This review covers an 81-residue minibinder designed against SecB, a preprotein translocase subunit from Mycobacteriaceae. No laboratory data stand behind it: every structure and every binding outcome below was computed, not measured.

Target sequence: MTSDRLVATGVTLRWYTRSVTRRFDSEVEAWEKDPPEDTGIHVKFGAQIVEPDDDEATAPSIRVRLVLYLEQPKVSAELDGGAEFSFGAGEDLAPDQAADFVREQGIPYLLGMQRGVLADMTRSVGLPAVMIPPVLPTGLLDAVDRTLFGADEDEPLAEDEPAT

Starting design: MEARILDSFRIRFTDDDGRAVLRAFRRYFWRLLARLASSKKRNSALALSVRIRRTGDPEDYEIEYRLVELEDPSSFWEAFR

Structure prediction before any mutation:
């Protein structure tokens, strides 16, 4: 353990969107005849190092955000949230230390929270009991997690979403 | 808001090899981290966007990766979608 590791003094969550819509019967056919422009899966991960203003009452922070969007004939889902990690006033966040923080702490924290929310969302509309692998978006989140924590050199073919 | 595309890559996923998807994701994610670590703008807001679309057959997918930088970093929360 070295003194180069950043330690956050606080974290604030932001939950922008948590929605799911399931379709049945003729609703599926209607969707297929006039599908939304952004059909498919969209995952967006963001990060930012926030520096304090020179009037310096403001502590620096690191922001991470994850947007998951799914648009398919039978189900639409959107999960959008983020976390802002606060540090001490006057603390200097070296960019390489901040990148390490995002990799080792920020994203793992956010993925853990998002995985739980996704499970609750899918259950709420009667989708199969939610383990993260059974849904395409969940499979992608697992891939992000393995990239960050496992760094597996030989990764097996990931087919962990069920047919729906 | 406005975002500057730093790099993009599109691949058609017609094989059985999900490893190509994971490999590309890993490469772009590490590039995001590297850009963050060497940032000339300490307030820089970076994003990795991954879009997966079915292109016809059930197993015929197109995947697009975009590494972007928000032109207005103060809009990280408002303009991130």
């Amino acid at each position: 353990m070295t003194s180069d590791r950043l330690v956050a003094t606080g974290v604030t969550l932001r939950w922008y969107t948590r929605s799911v819509t399931r379709r049945f019967d003729s609703e599926v056919e209607a969707w297929e005849k006039d599908p939304p422009e952004d059909t498919g899966i969209h995952v967006k991960f963001g990060a930012q190092i926030v520096e304090p203003d020179d009037d310096e009452a403001t502590a620096p922070s690191i922001r991470v955000r994850l947007v998951l969007y799914l648009e398919q004939p039978k189900v639409s889902a959107e999960l959008d949230g983020g976390a802002e990690f606060s540090f001490g006033a006057g603390e200097d966040l070296a960019p390489d230390q901040a990148a390490d923080f995002v990799r080792e702490q920020g994203i793992p924290y956010l993925l853990g929270m998002q995985r739980g929310v996704l499970a609750d969302m899918t259950r709420s509309v009667g989708l199969p009991a939610v383990m993260i692998p059974p849904v395409l978006p969940t499979g992608l989140l697992d891939a992000v997690d393995r990239t960050l924590f496992g760094a597996d050199e030989d990764e097996p073919l990931a087919e962990d979403e069920p047919a729906t | 808001m406005e975002a500057r595309i730093l790099d993009s890559f599109r691949i058609r996923f017609t094989d059985d090899d999900g490893r190509a998807v994971l490999r590309a994701f890993r490469r772009y994610f590490w590039r995001l981290l590297a850009r963050l670590a060497s940032s000339k703008k300490r307030n820089s807001a970076l994003a990795l966007s991954v879009r997966i679309r079915r292109t016809g057959d059930p197993e015929d997918y197109e995947i697009e990766y975009r590494l972007v930088e928000l032109e207005d970093p103060s809009s990280f929360w408002e303009a991130f979608r």

The starting design met the target with three elements. Binder strand 2 paired backbone to backbone with a target strand, L46, L48, V50 and I52 lying opposite the target's A47, F45, V43 and I41. Binder helix 1 set F29, L33 and L36 against a greasy patch that included the target's F45, I49, V102 and I107. Binder helix 2 laid F76, W77 and F80 across the target's strands, near R63 and R65. In the loop before strand 2, R42 formed a salt bridge with the target's E51, and N43 hydrogen-bonded to Q48 and E51. Each round was built on the current lead, which at first was this design.

## Round 1: L32I, A37I, F80W

This round changed two helix 1 positions, L32I and A37I, and one on helix 2, F80W. Taken together, the mutations appeared, by prediction, to disfavor binding strongly, and the lead stood. L32 had touched the target's F45; I32 held no steady contact. I37 traded D96 for A99 and V102. W80 covered the same residues as F80 but lost the backbone hydrogen bond to K44. The pose also shifted, perhaps because the bulkier side chains needed more room.

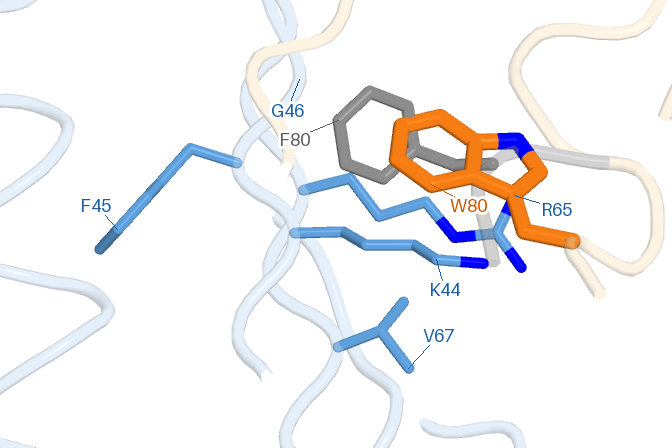
Close-up of F80W, with the old side chain in gray, the new one in orange and the target's K44, F45, G46, R65 and V67 in blue. The close-ups each come from a single predicted structure, whose polar contacts are dashed; some don't hold up in repeat predictions, and the text doesn't count them.

## Round 2: L36S, R51F, E78D

L36S on helix 1, R51F on strand 2 and E78D on helix 2: a far worse binder, by prediction, so the lead was kept. L36 had filled a pocket lined by the target's I49, A99 and V102, while R51 and E78 made only marginal contacts. The model could not place the new complex reliably, so its contacts cannot be read. A likely contributor was L36S, which put a small polar group where a greasy one had been.

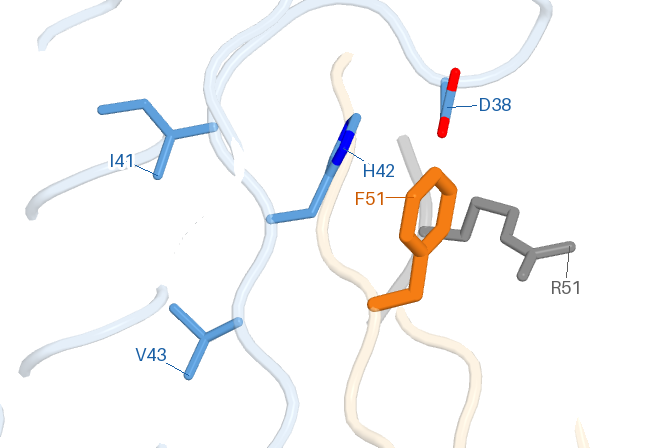
Close-up of R51F near the target's D38, I41, H42 and V43.

## Round 3: L48E, F76D

The mutations here were L48E on strand 2 and F76D on helix 2. Relative to the current lead, the pair was predicted to bind much worse, and it was dropped. L48 had paired with the target's F45 through its backbone. F76 had covered G46, A47, Q48, R63 and R65. No trustworthy pose emerged for the variant. Asp might seem suited to the nearby arginines, but it is small and charged, and probably could not replace the broad contact of Phe.

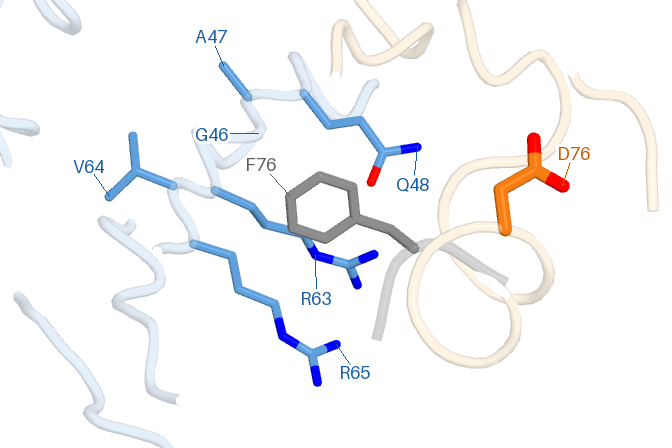
Close-up of F76D, the variant laid onto the earlier design's pose, with the target's G46, A47, Q48, R63, V64 and R65.

## Round 4: L32V, L48F, I52V

L32V fell on helix 1, L48F and I52V on strand 2. Their combined effect on target engagement was predicted to be a large reduction relative to the current lead, which remained in place. V32 lost its hold on the target's F45. F48 and V52 were left with only glancing contacts, and their backbone pairing with F45 and I41 was gone. The pose moved, and R42 and N43 lost contacts with E51 and Q48. The strand pairing seems to have been disturbed, though which mutation did it is unclear.

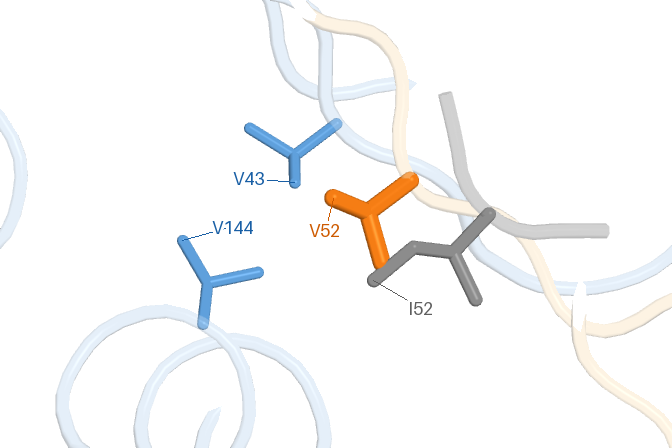
Close-up of I52V, the old binder laid onto the new pose, with the target's V43 and V144.

## Round 5: R26A, L36W, F80Q

Helix 1 took R26A and L36W, and helix 2 took F80Q. It seems from the prediction that this set, placed in the current lead, was highly unfavorable to binding, and the lead did not change. Before, R26 lay on the target's T147, L36 on I49, A99 and V102, and F80 on K44, F45, G46, R65 and V67. Afterwards the modelled pose was too uncertain to interpret. Gln is polar and lacks an aromatic ring, so it was probably a poor stand-in for F80.

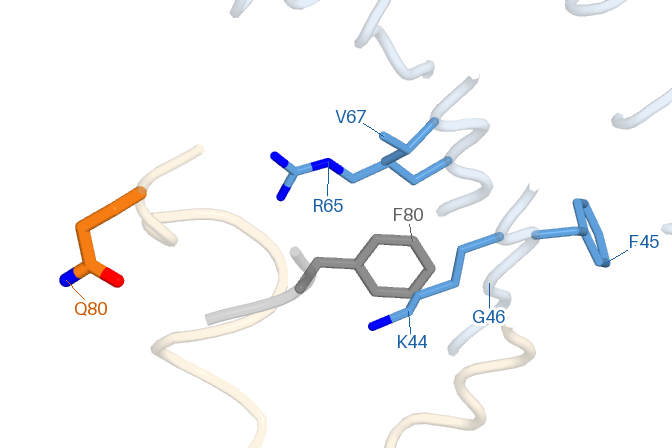
Close-up of F80Q, the variant laid onto the earlier design's pose, with the target's K44, F45, G46, R65 and V67.

## Round 6: L46Q, E78Q

L46Q changed strand 2 and E78Q changed helix 2. Taken together, they appeared, by prediction, to disfavor binding strongly, and neither was adopted. Q46 kept its backbone pairing with the target's A47, and Q78 still grazed R65. R51 even gained a salt bridge with D38. The pose shifted, however, and helix 1 loosened: L32 lost F45, L33 lost V102 and L36 lost I49. Those losses fit the direction of the result but hardly account for its size.

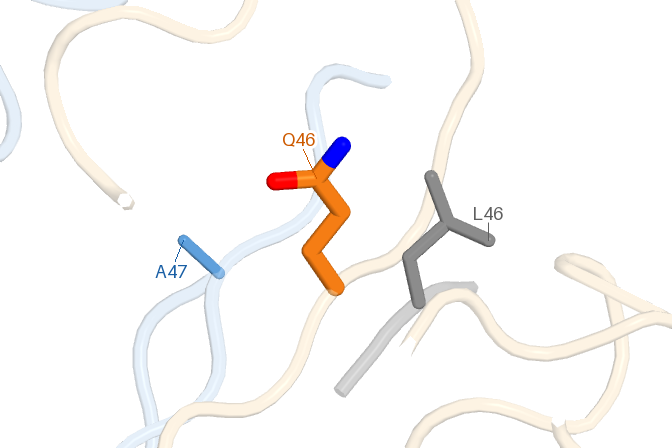
Close-up of L46Q beside the target's A47.

## Round 7: N43G, F76Y

N43G in the loop and F76Y on helix 2: a far worse binder, by prediction, and the lead held. G43 kept the backbone hydrogen bond to the target's Q48 but, having no side chain, lost the one to E51. Y76 gained side-chain hydrogen bonds to the backbone of G46 and A47, yet gave up its own backbone bond to R65. The new polar contacts apparently did not make up for what was lost.

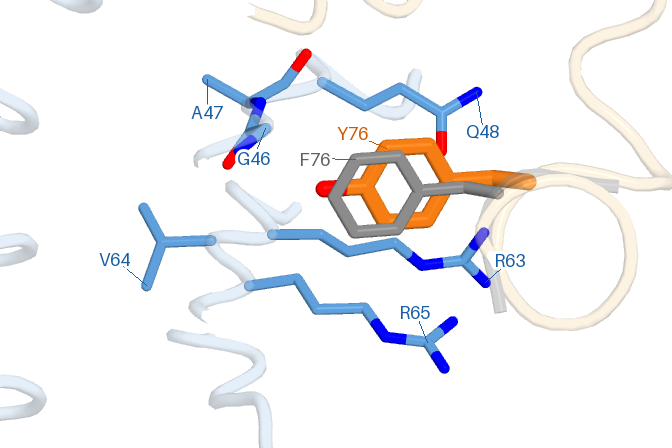
Close-up of F76Y with the target's G46, A47, Q48, R63, V64 and R65.

## Round 8: L22V, L36V, F80N

L22V and L36V shortened two helix 1 side chains, and F80N altered helix 2. Relative to the current lead, this version was predicted to bind worse, and it was not carried forward. V22 no longer reached the target's A143. V36 left I49, A99 and V102 for F45 and G46. N80 had no steady contact at all, where F80 had touched five residues. The binder settled into a different pose, probably in part because so much greasy surface had gone.

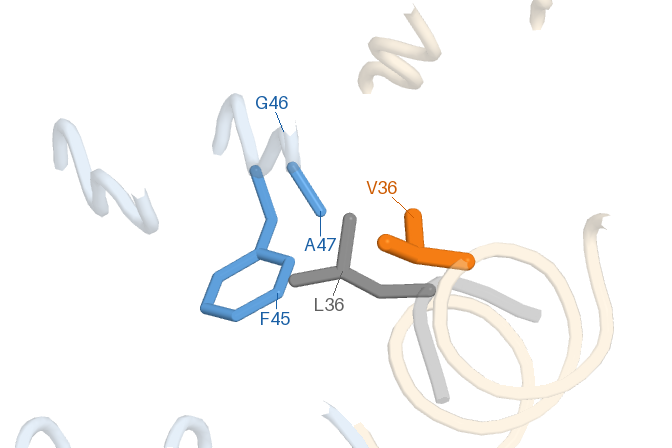
Close-up of L36V, the old binder laid onto the new pose, with the target's F45, G46 and A47.

## Round 9: L32M, W77D

The mutations were L32M on helix 1 and W77D on helix 2. Their effect on target engagement was predicted to be a large reduction relative to the current lead, so the lead stayed. W77 had spread over the target's R14, Y16, R63, R65 and G82. The variant's pose could not be trusted, so the fate of M32 is unknown. Asp may pair with arginine, but it offers nothing like the surface of Trp.

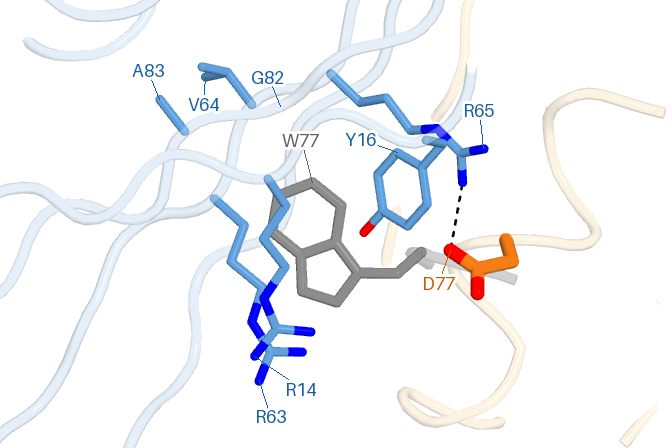
Close-up of W77D with the target's R14, Y16, R63, V64, R65, G82 and A83.

## Round 10: L46I, R51L

Both mutations, L46I and R51L, sat on strand 2. It seems from the prediction that the pair, placed in the current lead, was favorable to binding, and the two together became the new lead. I46 kept its backbone pairing with the target's A47. R51 had only brushed D38, I41 and H42, whereas L51 rested firmly on H42. W77 also gained a backbone hydrogen bond to Y16. An uncharged, greasy side chain may suit position 51 better, but the two were never tested apart.

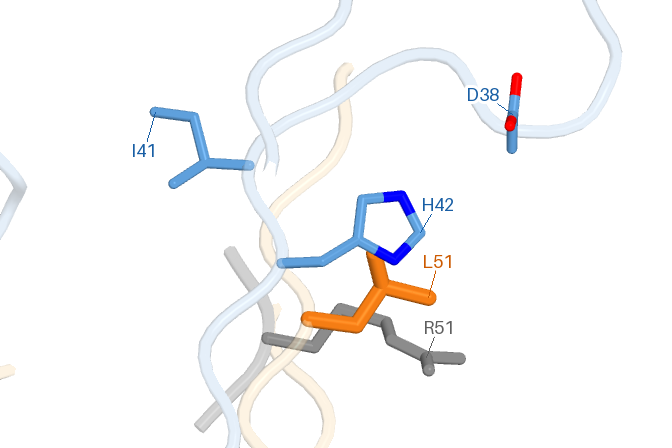
Close-up of R51L with the target's D38, I41 and H42.

## Round 11: I52V, R66K

I52V was on strand 2 and R66K on strand 3. Taken together, they appeared, by prediction, to disfavor binding strongly, and the lead from round 10 stood. V52 kept its backbone pairing with the target's I41, and position 66 had no steady contact before or after. Elsewhere, F25 lost L136, and F76 and W77 lost backbone hydrogen bonds to R65 and Y16. Why two such mild changes should cost so much is not clear from the contacts.

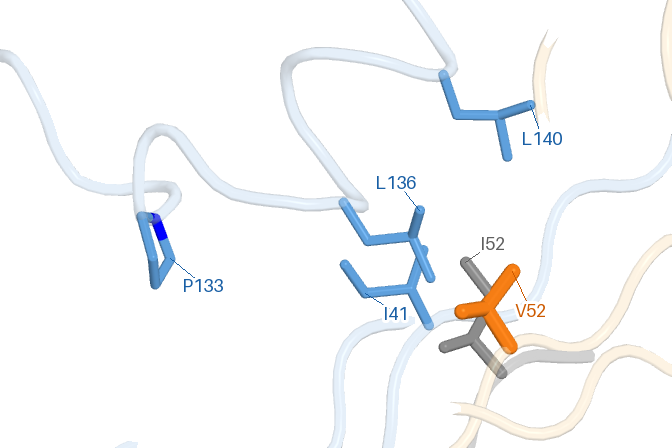
Close-up of I52V with the target's I41, P133, L136 and L140.

## Round 12: R19P, F25Y

R19P and F25Y, both on helix 1: about the same binding, by prediction, so the lead was not replaced. Position 19 touched nothing steadily in either version. Y25 moved from the target's F45, V135 and L136 to P137. V21 gained T138, I52 gained P137 and R54 formed a salt bridge with D145, while W77 lost its backbone bond to Y16. Gains and losses may simply have balanced.

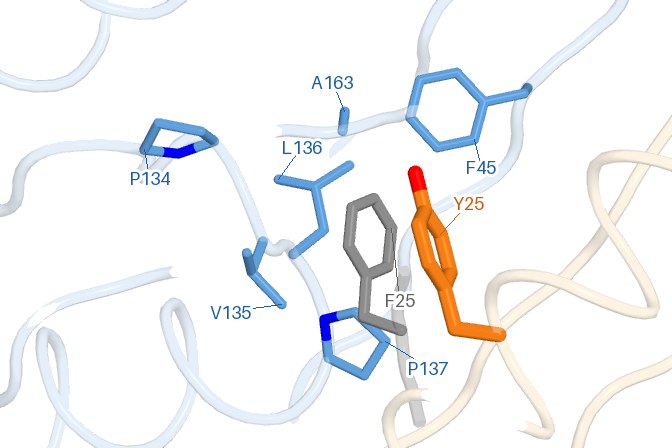
Close-up of F25Y with the target's F45, P134, V135, L136, P137 and A163.

## Round 13: I52V, F76Y

I52V on strand 2 was joined by F76Y on helix 2. Relative to the current lead, the pair was predicted to bind much worse, and the lead was retained. V52 still paired with the target's I41. Y76 kept only Q48 and R63, losing G46, A47, V64 and R65. R42 swapped its salt bridge from E51 to D53, and P73 lost its backbone bond to Q48. The shrunken contact at position 76 is a plausible cause, but not an isolated one.

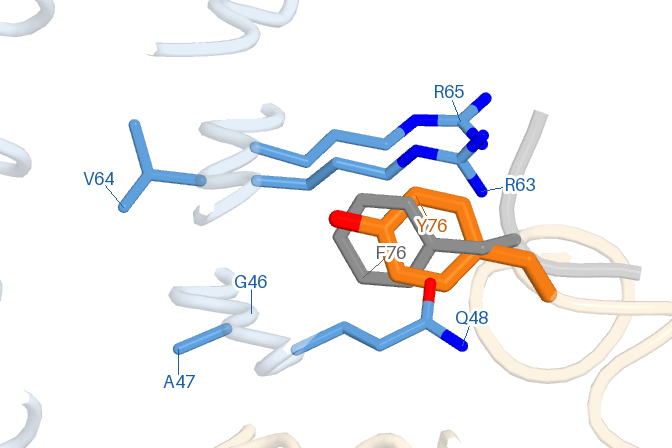
Close-up of F76Y with the target's G46, A47, Q48, R63, V64 and R65.

## Round 14: A37K, L48D

This round paired A37K on helix 1 with L48D on strand 2. Their effect on target engagement was predicted to be a large reduction relative to the current lead, which was kept. A37 had rested on the target's D96, and L48 had paired with F45. No dependable pose was found. Lys might have answered the charge of D96, but L48D put a charged group beside greasy F45, which probably hurt.

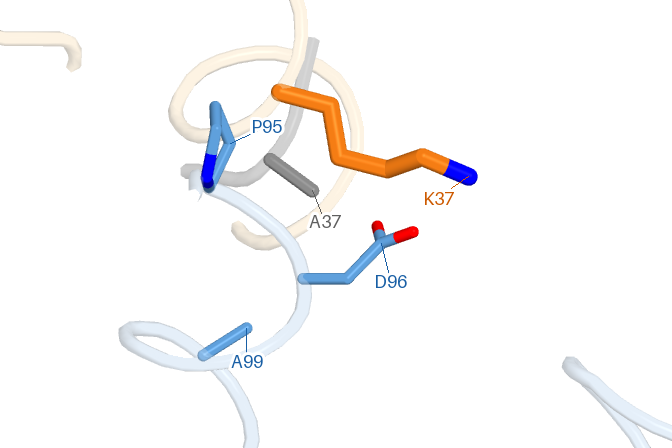
Close-up of A37K with the target's P95, D96 and A99.

## Round 15: N43D, L51Y, F80L

N43D changed the loop, L51Y strand 2 and F80L helix 2. It seems from the prediction that the trio, placed in the current lead, was highly unfavorable to binding, and the lead stood. Y51 kept the target's H42 and added a hydrogen bond to it. D43, however, lost its hydrogen bonds to Q48 and E51, and L80 kept only R65 of five neighbors. The pose shifted and R42 lost its salt bridge with E51. Placing an acid near E51 may have added repulsion.

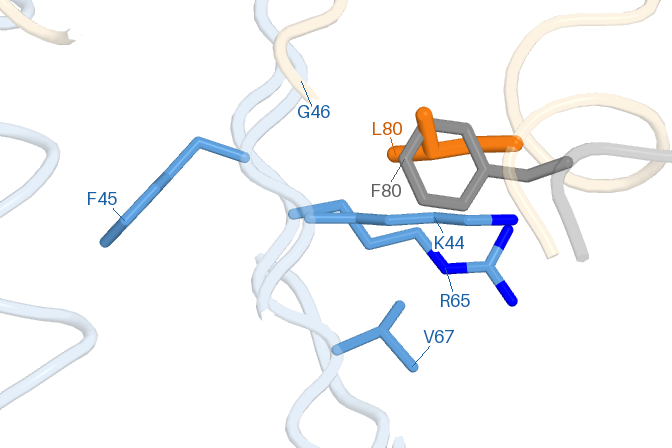
Close-up of F80L with the target's K44, F45, G46, R65 and V67.

## Round 16: F25Y, L32F, S49F

F25Y and L32F were on helix 1, S49F on strand 2. Taken together, they appeared, by prediction, to favor binding, and all three entered the lead. Y25 lay on the target's L136 and P137. F32 covered G46 and A47, where L32 had barely met F45, and F49 rested on K44, which S49 had only grazed. These gains came despite lost backbone hydrogen bonds from F76, W77 and F80. Added aromatic surface is the likeliest reason, though the shares of the three cannot be separated.

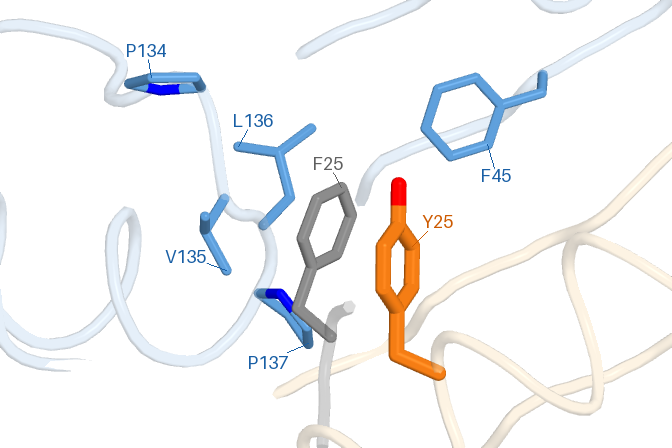
Close-up of F25Y with the target's F45, P134, V135, L136 and P137.

## The final design

The overall best was the product of round 16, carrying F25Y, L32F, L46I, S49F and R51L. It was predicted to bind far better than the starting design, with a confidently modelled interface.

Final design: MEARILDSFRIRFTDDDGRAVLRAYRRYFWRFLARLASSKKRNSAIALFVLIRRTGDPEDYEIEYRLVELEDPSSFWEAFR

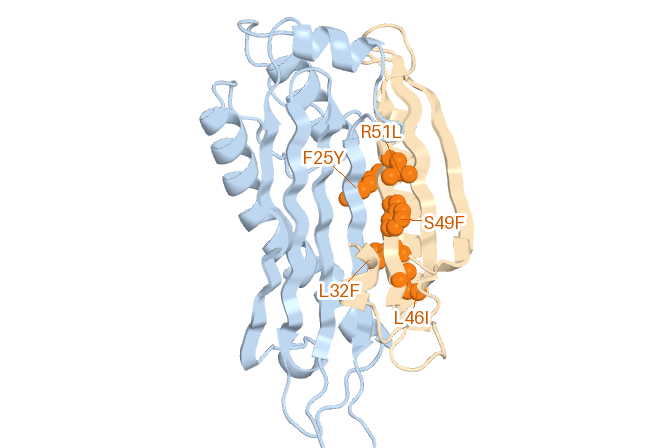
The whole final complex, with the target in pale blue, the binder in pale orange and the side chains that differ from the start as orange spheres.

## What this target wants from a binder

The predictions favor a binder that pairs a strand with the target's I41 to A47 and covers both sides with greasy and aromatic side chains.

On helix 2, they favor keeping F76, W77 and F80. Every replacement tried there fell in a losing set, including Tyr at 76 and Trp at 80, although none was tested alone. Acids near R63 and R65 did not rescue the lost surface.

On helix 1, L36 looks best left as Leu, since Ser, Trp and Val all came in losing sets. Position 32 seems to want Phe: Ile and Val lost contact, and Met gave no clear pose. Tyr at 25 looked tolerable in one set and was part of a gain in another.

On strand 2, the predictions favor a greasy residue at 46 and Leu at 48, and advise against acids at 48. I52 is safer kept, as Val failed in three different combinations. Leu at 51 and Phe at 49 belonged to winning sets. In the loop, R42 and N43 look worth keeping for their contacts with E51 and Q48. Most of these lessons rest on mutations made together, so single changes would be the clearest next test.